Binding an ester cyclase with a small helical protein

How does a binder grip a surface that mixes oily side chains, exposed loop backbone and charged groups? Covering nonpolar atoms is favorable, but every polar group that loses its water needs a new partner. That is the problem this site on an ester cyclase from Archangiaceae poses for a 72-residue minibinder.

The target sequence is: MNAQQARELYERYLTRLYVQRDVESMTDFFAPDVVAQPLPAGLPEGVPGLKLMARVWLESFSDIRFTIHSFLYDQGLVAVRLAVTGVHTGSFMGIAPTGRRVEITDHPHFRLHNGKVVEIWDQLDMMSLLQQLGAIPPAVQAA

The starting binder is: MTPEERAEYELQLERLRPMAMQMARILREEGYPEDAAENGVRFARSFFQQYGMDRGHTDEEIAQVLRDVEAA

Computed backbone of the complex, before any changes:
Amino acid sequence: MNAQQARELYERYLTRLYVQRDVESMTDFFAPDVVAQPLPAGLPEGVPGLKLMARVWLESFSDIRFTIHSFLYDQGLVAVRLAVTGVHTGSFMGIAPTGRRVEITDHPHFRLHNGKVVEIWDQLDMMSLLQQLGAIPPAVQAA
Amino acid sequence: MTPEERAEYELQLERLRPMAMQMARILREEGYPEDAAENGVRFARSFFQQYGMDRGHTDEEIAQVLRDVEAA
Repeated sequence: MNAQQARELYERYLTRLYVQRDVESMTDFFAPDVVAQPLPAGLPEGVPGLKLMARVWLESFSDIRFTIHSFLYDQGLVAVRLAVTGVHTGSFMGIAPTGRRVEITDHPHFRLHNGKVVEIWDQLDMMSLLQQLGAIPPAVQAA
Repeated sequence: MTPEERAEYELQLERLRPMAMQMARILREEGYPEDAAENGVRFARSFFQQYGMDRGHTDEEIAQVLRDVEAA
């Protein structure tokens, strides 16, 4: 697998899961025993835990779109910088829908083996998201 | 932790129960009903533990606020 093939695989994953809202498609991208770092407490390991998190995102946000700004591939390791946008149209972790459009930069890293993700490191900028939703004060104004 | 920092953290913790309930519902719907309420709470507590750490609070400060909120 080369960098272009890895990028096409990732773009298909983003489209099927978030644009087409097909949670079951995650089994075509992730190995069943994928190691997620971090894995939120209380969730099962592997693909099942990732599906539950995807349910939260899909239930809470609509019109999800992506822009890949950087895509690096070396010997099965992928590093991505992307922008994700969406509209807050459902309840998100105790926050009633605000109708706001949000934009978050995300930096997932993942390891591919035999065309599937076996380990992923991804930690979304939750502080920025909460600020954009009005749930916490803007950090910039505190300066 | 200052009184202002504590008040802000306590305000955020008002979302702990609704967050735990959302995750418990999703767990039940996706076929993980065993201990779903407990696991929803574990999910929500870990989120607010991380939130407190991101705000620069110590593990002991975070643990004390969480204990106080749960006792209330």

All structures here are predicted, and every verdict on binding is computed from them rather than measured. Each mutant is compared with its parent, the best design up to that point.

What happens with R15V, in the binder's first helix? The predicted effect is negative. Arginine lies against target G94 and I95, whereas valine only grazes target M93, and binder Q12 loses its hold on target A135 and I136. Valine is probably too short to reach across.

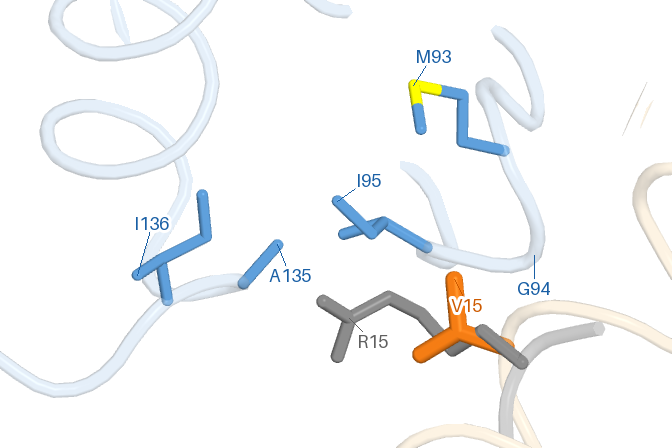
R15V is shown near target M93, G94 and I95, with the old side chain gray, the new one orange and target residues blue. In every panel, a dashed line is a polar contact in that particular model; the text follows the consensus of the predictions, so the two can differ.

What about L27R, further along that helix? It is predicted to stabilize the complex and becomes the parent. Leucine hardly meets the target, while arginine rests on target L52 and hydrogen-bonds to the backbone of target G42. Binder M23 also gains contact with L52, although binder Q22 loses two hydrogen bonds to the target backbone.

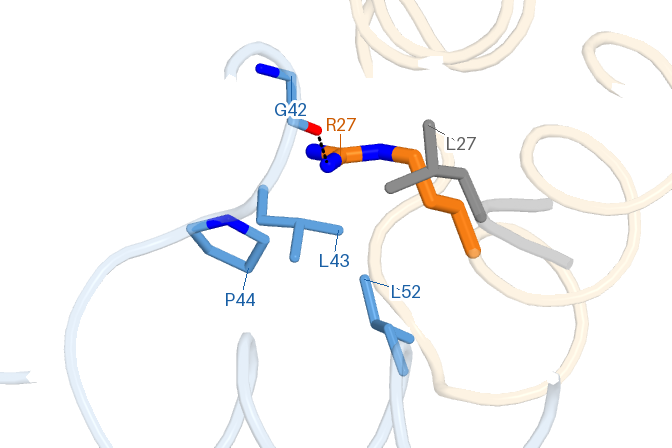
L27R is shown with target G42, L43, P44 and L52.

How does arginine fare one turn earlier, as M23R? The predicted effect is strongly negative. Methionine sits on target L43 and L52, and the mutant cannot be placed reliably. A likely cause is the cost of burying a charge among leucines.

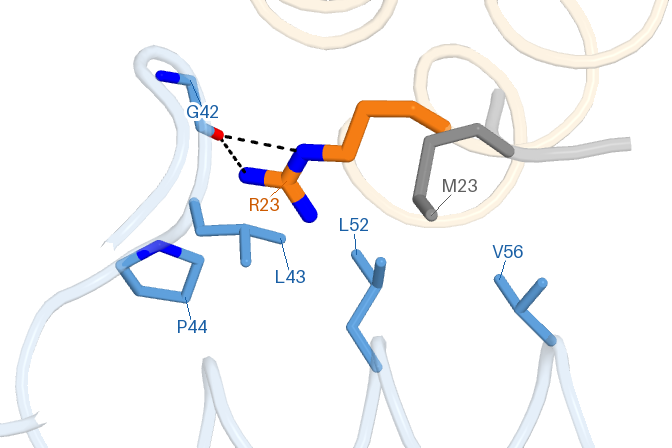
M23R appears beside target L43, L52 and V56.

What does R27M do? Predicted stability is essentially unchanged, so the parent keeps R27. Methionine gives up the hydrogen bond to target G42 but touches target L43 as well as L52. A long, flexible chain may matter more here than charge.

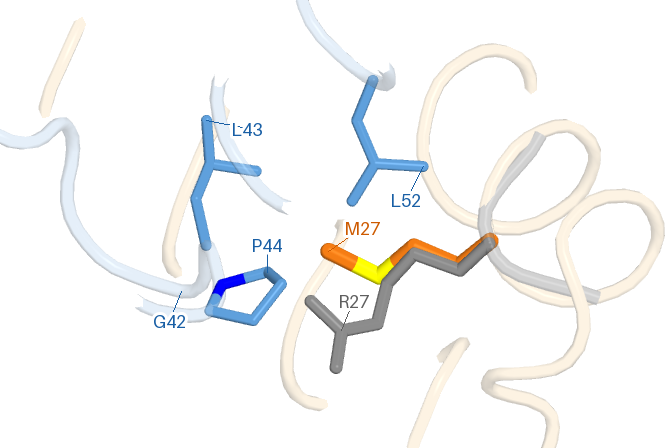
R27M is drawn with target G42, L43 and L52.

Turning to the second helix, what follows from F43V? It is predicted to destabilize the complex severely. The phenylalanine ring nestles among target P40, L43, M53 and M93, and with valine no trustworthy binding arrangement emerges. The small side chain presumably leaves this nonpolar patch unfilled.

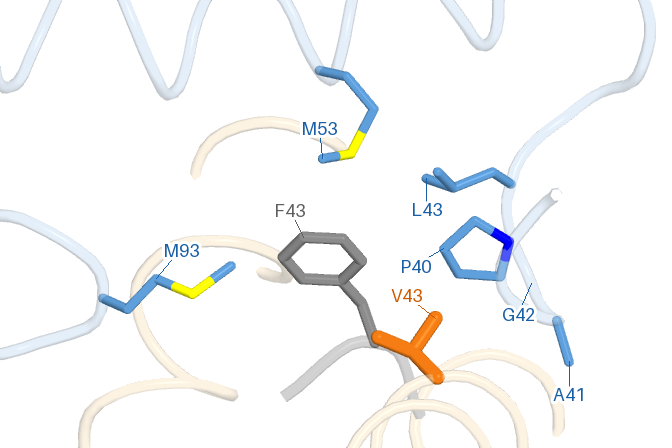
F43V is shown among target P40, L43, M53 and M93.

And F43D? Its predicted effect is also strongly negative. Of the ring's four partners, aspartate keeps only target L43, and binder M23 shifts off target L43 and L52. A short carboxylate seems a poor match for such oily surroundings.

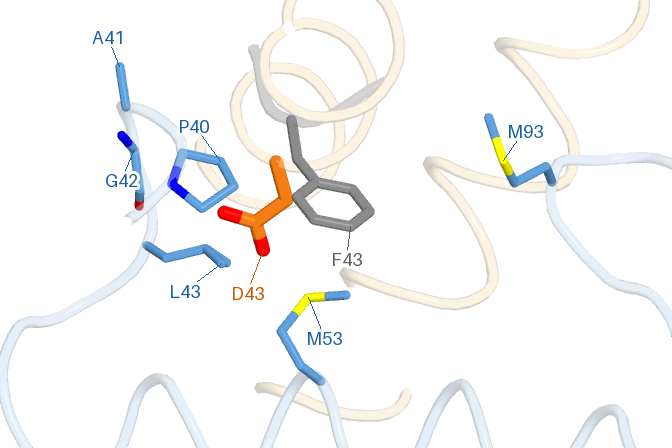
F43D appears with target P40, L43, M53 and M93.

What if the first helix carries R27W? This mutant is predicted to destabilize the complex. Tryptophan touches target G42, L43, P44 and L52, but the hydrogen bond disappears and binder M23 loses L52. The rigid ring may crowd its neighbor, so touching more residues need not mean a better fit.

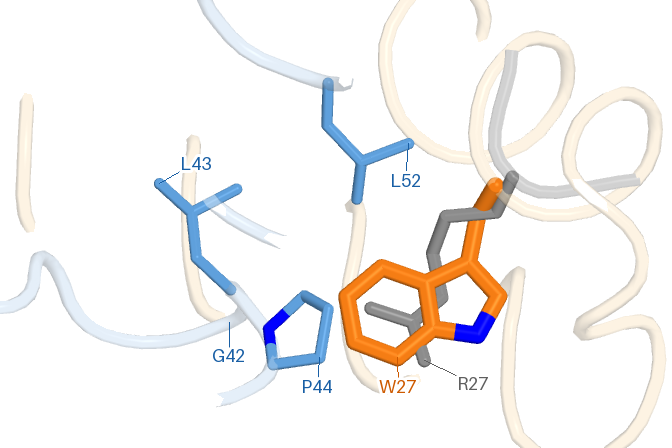
R27W is shown against target G42, L43, P44 and L52.

How does R15L compare with the parent? The predicted effect is negative. In this parent, arginine lies along target G94, I95 and A135 and hydrogen-bonds to the A135 backbone. Leucine merely brushes target M93 and G94. Like valine, it lacks arginine's length and polar tip, which may explain both results.

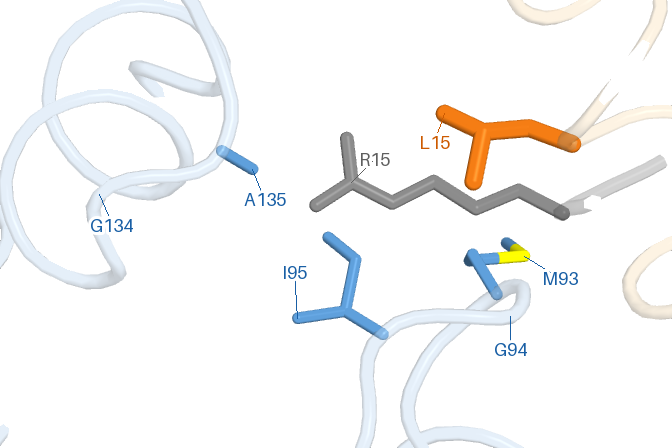
R15L is drawn near target M93, G94, I95 and A135.

What comes of E29Q/R42Y, with one substitution in each helix? Together they are predicted to destabilize the complex greatly. Glutamine loses the salt bridge that E29 makes with target R55. Tyrosine keeps the arginine's contact with target A41 but not with target G42, and binder F43 loses target M93. Neither substitution is tested alone, so the cost cannot be divided between them.

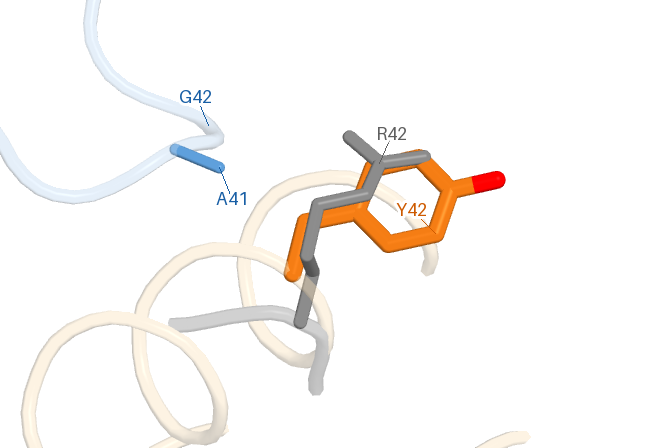
The R42Y substitution is shown with target A41 and G42.

What about exchanging one positive residue for another, in R25K? The predicted effect is large and negative. Lysine, like arginine, forms a salt bridge with target E59 and sits near the like charge of target R55, so the local contacts do not explain the result. Further away, binder R15 loses target I95 and A135, which may contribute.

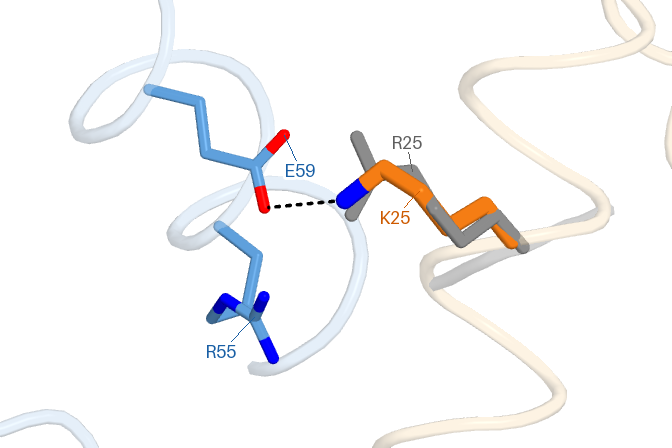
R25K appears beside target R55 and E59.

Where does F43I leave the design? It is predicted to destabilize the complex sharply. No dependable bound structure replaces the ring's contacts with target P40, L43, M53 and M93. Being nonpolar is apparently not enough at this position.

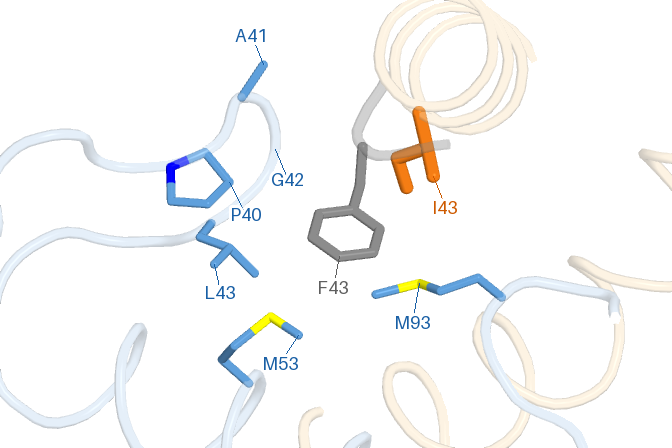
F43I is laid onto the parent's pose, near target P40, L43, M53 and M93.

And with the branch one carbon further out, in F43L? Again the predicted effect is strongly negative, and the binder's placement is uncertain. With valine, aspartate, isoleucine and leucine all falling short, this patch appears to need the size and flat face of a ring.

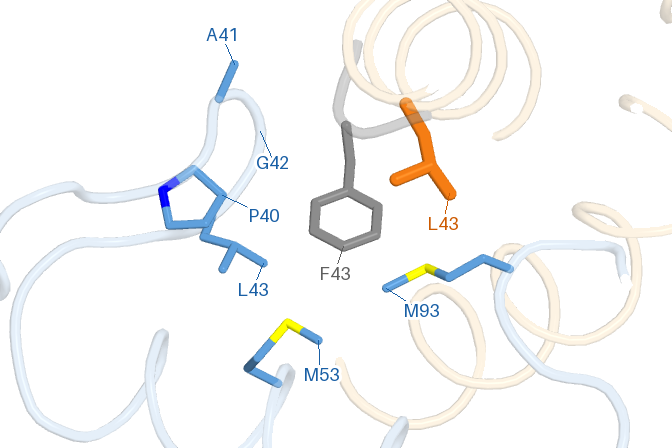
F43L is overlaid on the parent's pose, with target P40, L43, M53 and M93.

What does E30P do at the end of the first helix? It is predicted to destabilize the complex severely. Glutamate forms salt bridges with target K51 and R55 and leans on target L52, while the mutant finds no convincing position. Proline removes the charge and lacks a backbone NH, so it may disturb the helix too.

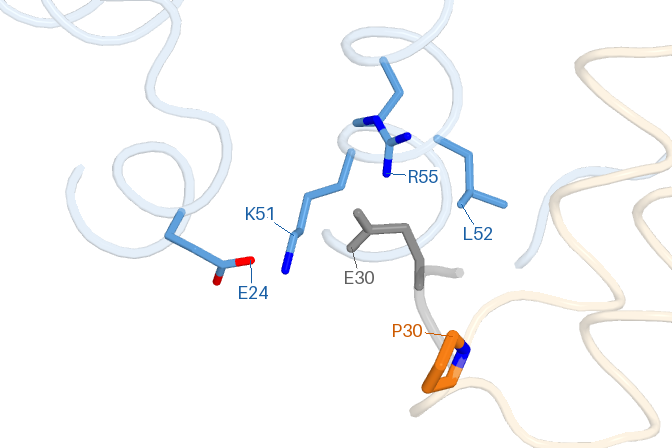
E30P is placed on the parent's pose, beside target E24, K51, L52 and R55.

How does the pair M23L/R25E fare? Its predicted effect is strongly negative. Leucine loses methionine's contacts with target L43 and L52 and only skims target V56. Glutamate gives up the salt bridge to target E59 and finds no lasting partner. Either loss, or both, could be responsible.

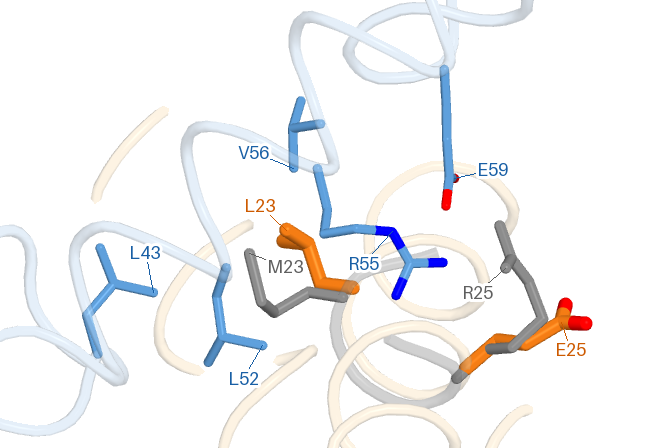
M23L/R25E is shown with target L43, L52, R55, V56 and E59.

And the pair M19F/R42K? It is predicted to stabilize the complex, and both substitutions pass into the parent. Each position keeps its partners, F19 on target M93 and K42 on target A41 and G42, but the packing around them shifts. Target M93 trades binder F43 for binder F48 and M53, while binder F47 gains target M53 and loses target L130. This repacking may account for the gain, though neither substitution can be credited alone.

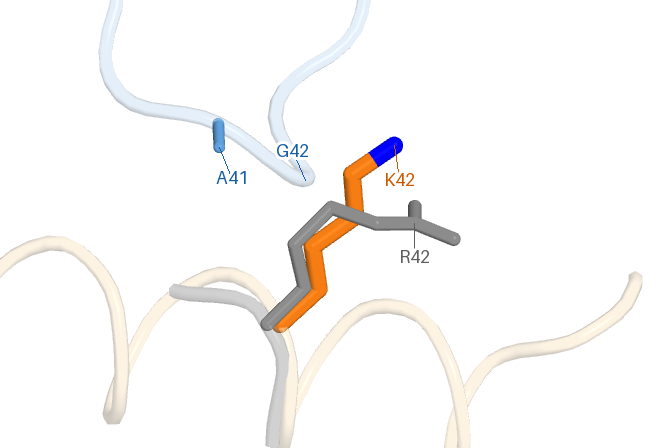
The R42K substitution is drawn beside target A41 and G42.

What happens when this parent takes R15E/K42T? The predicted effect is strongly negative. Glutamate loses arginine's packing on target G94, I95 and A135, along with the hydrogen bond to the A135 backbone, while threonine still meets target A41 and G42. The contacts point toward position 15, but a cost from K42T cannot be excluded.

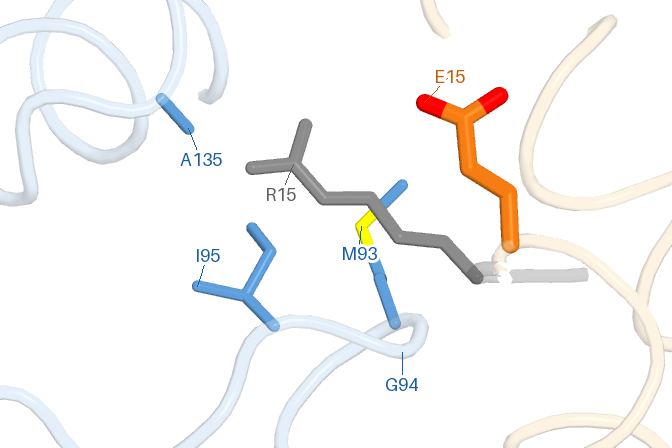
The R15E substitution is shown near target M93, G94, I95 and A135.

What does P18I do within the first helix? It is predicted to stabilize the complex and is kept. Proline scarcely reaches target G94, whereas isoleucine settles against it, and binder M53 moves from target M93 to target I95. Restoring a backbone NH may also steady the helix.

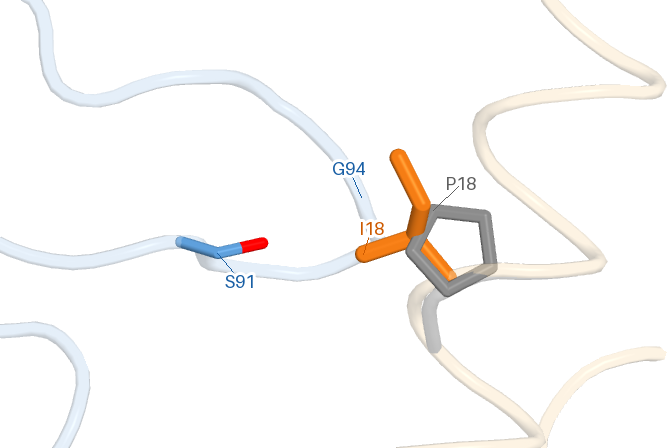
P18I appears with target S91 and G94.

The best design overall carries P18I/M19F/L27R/R42K and is predicted to form a far more stable complex than the starting binder. Its sequence is: MTPEERAEYELQLERLRIFAMQMARIRREEGYPEDAAENGVKFARSFFQQYGMDRGHTDEEIAQVLRDVEAA

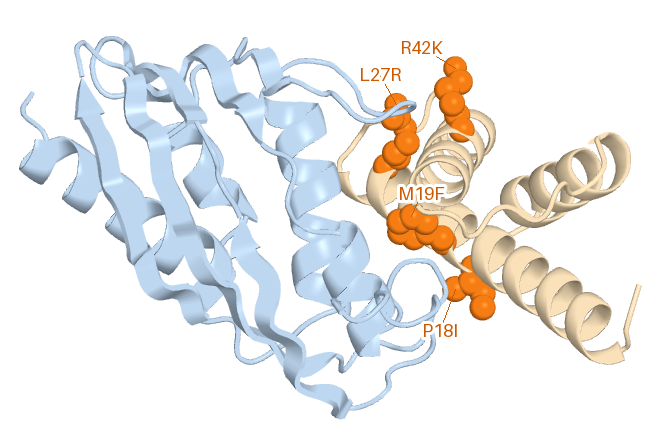
The final complex is shown with the target pale blue, the binder pale orange and the side chains that differ from the start as orange spheres.

So what does this target want from a binder? The predictions favor a nonpolar center, with the ring of binder F43 on target P40, L43 and M53, and binder M23 on target L43 and L52. Beside it, they favor binder I18 against target G94, and F19 together with K42, facing target M93 and the target's A41 loop respectively.

Around the edge, they favor long side chains and paired charges: binder R15 reaching target G94 and I95, a flexible arginine or methionine at binder position 27, arginine rather than lysine at binder position 25 opposite target E59, and binder E30 meeting target K51 and R55. They argue against placing charge in the oily center, replacing the ring at binder position 43 with a smaller side chain, shortening position 15, putting tryptophan at 27, or having proline at 18 or 30.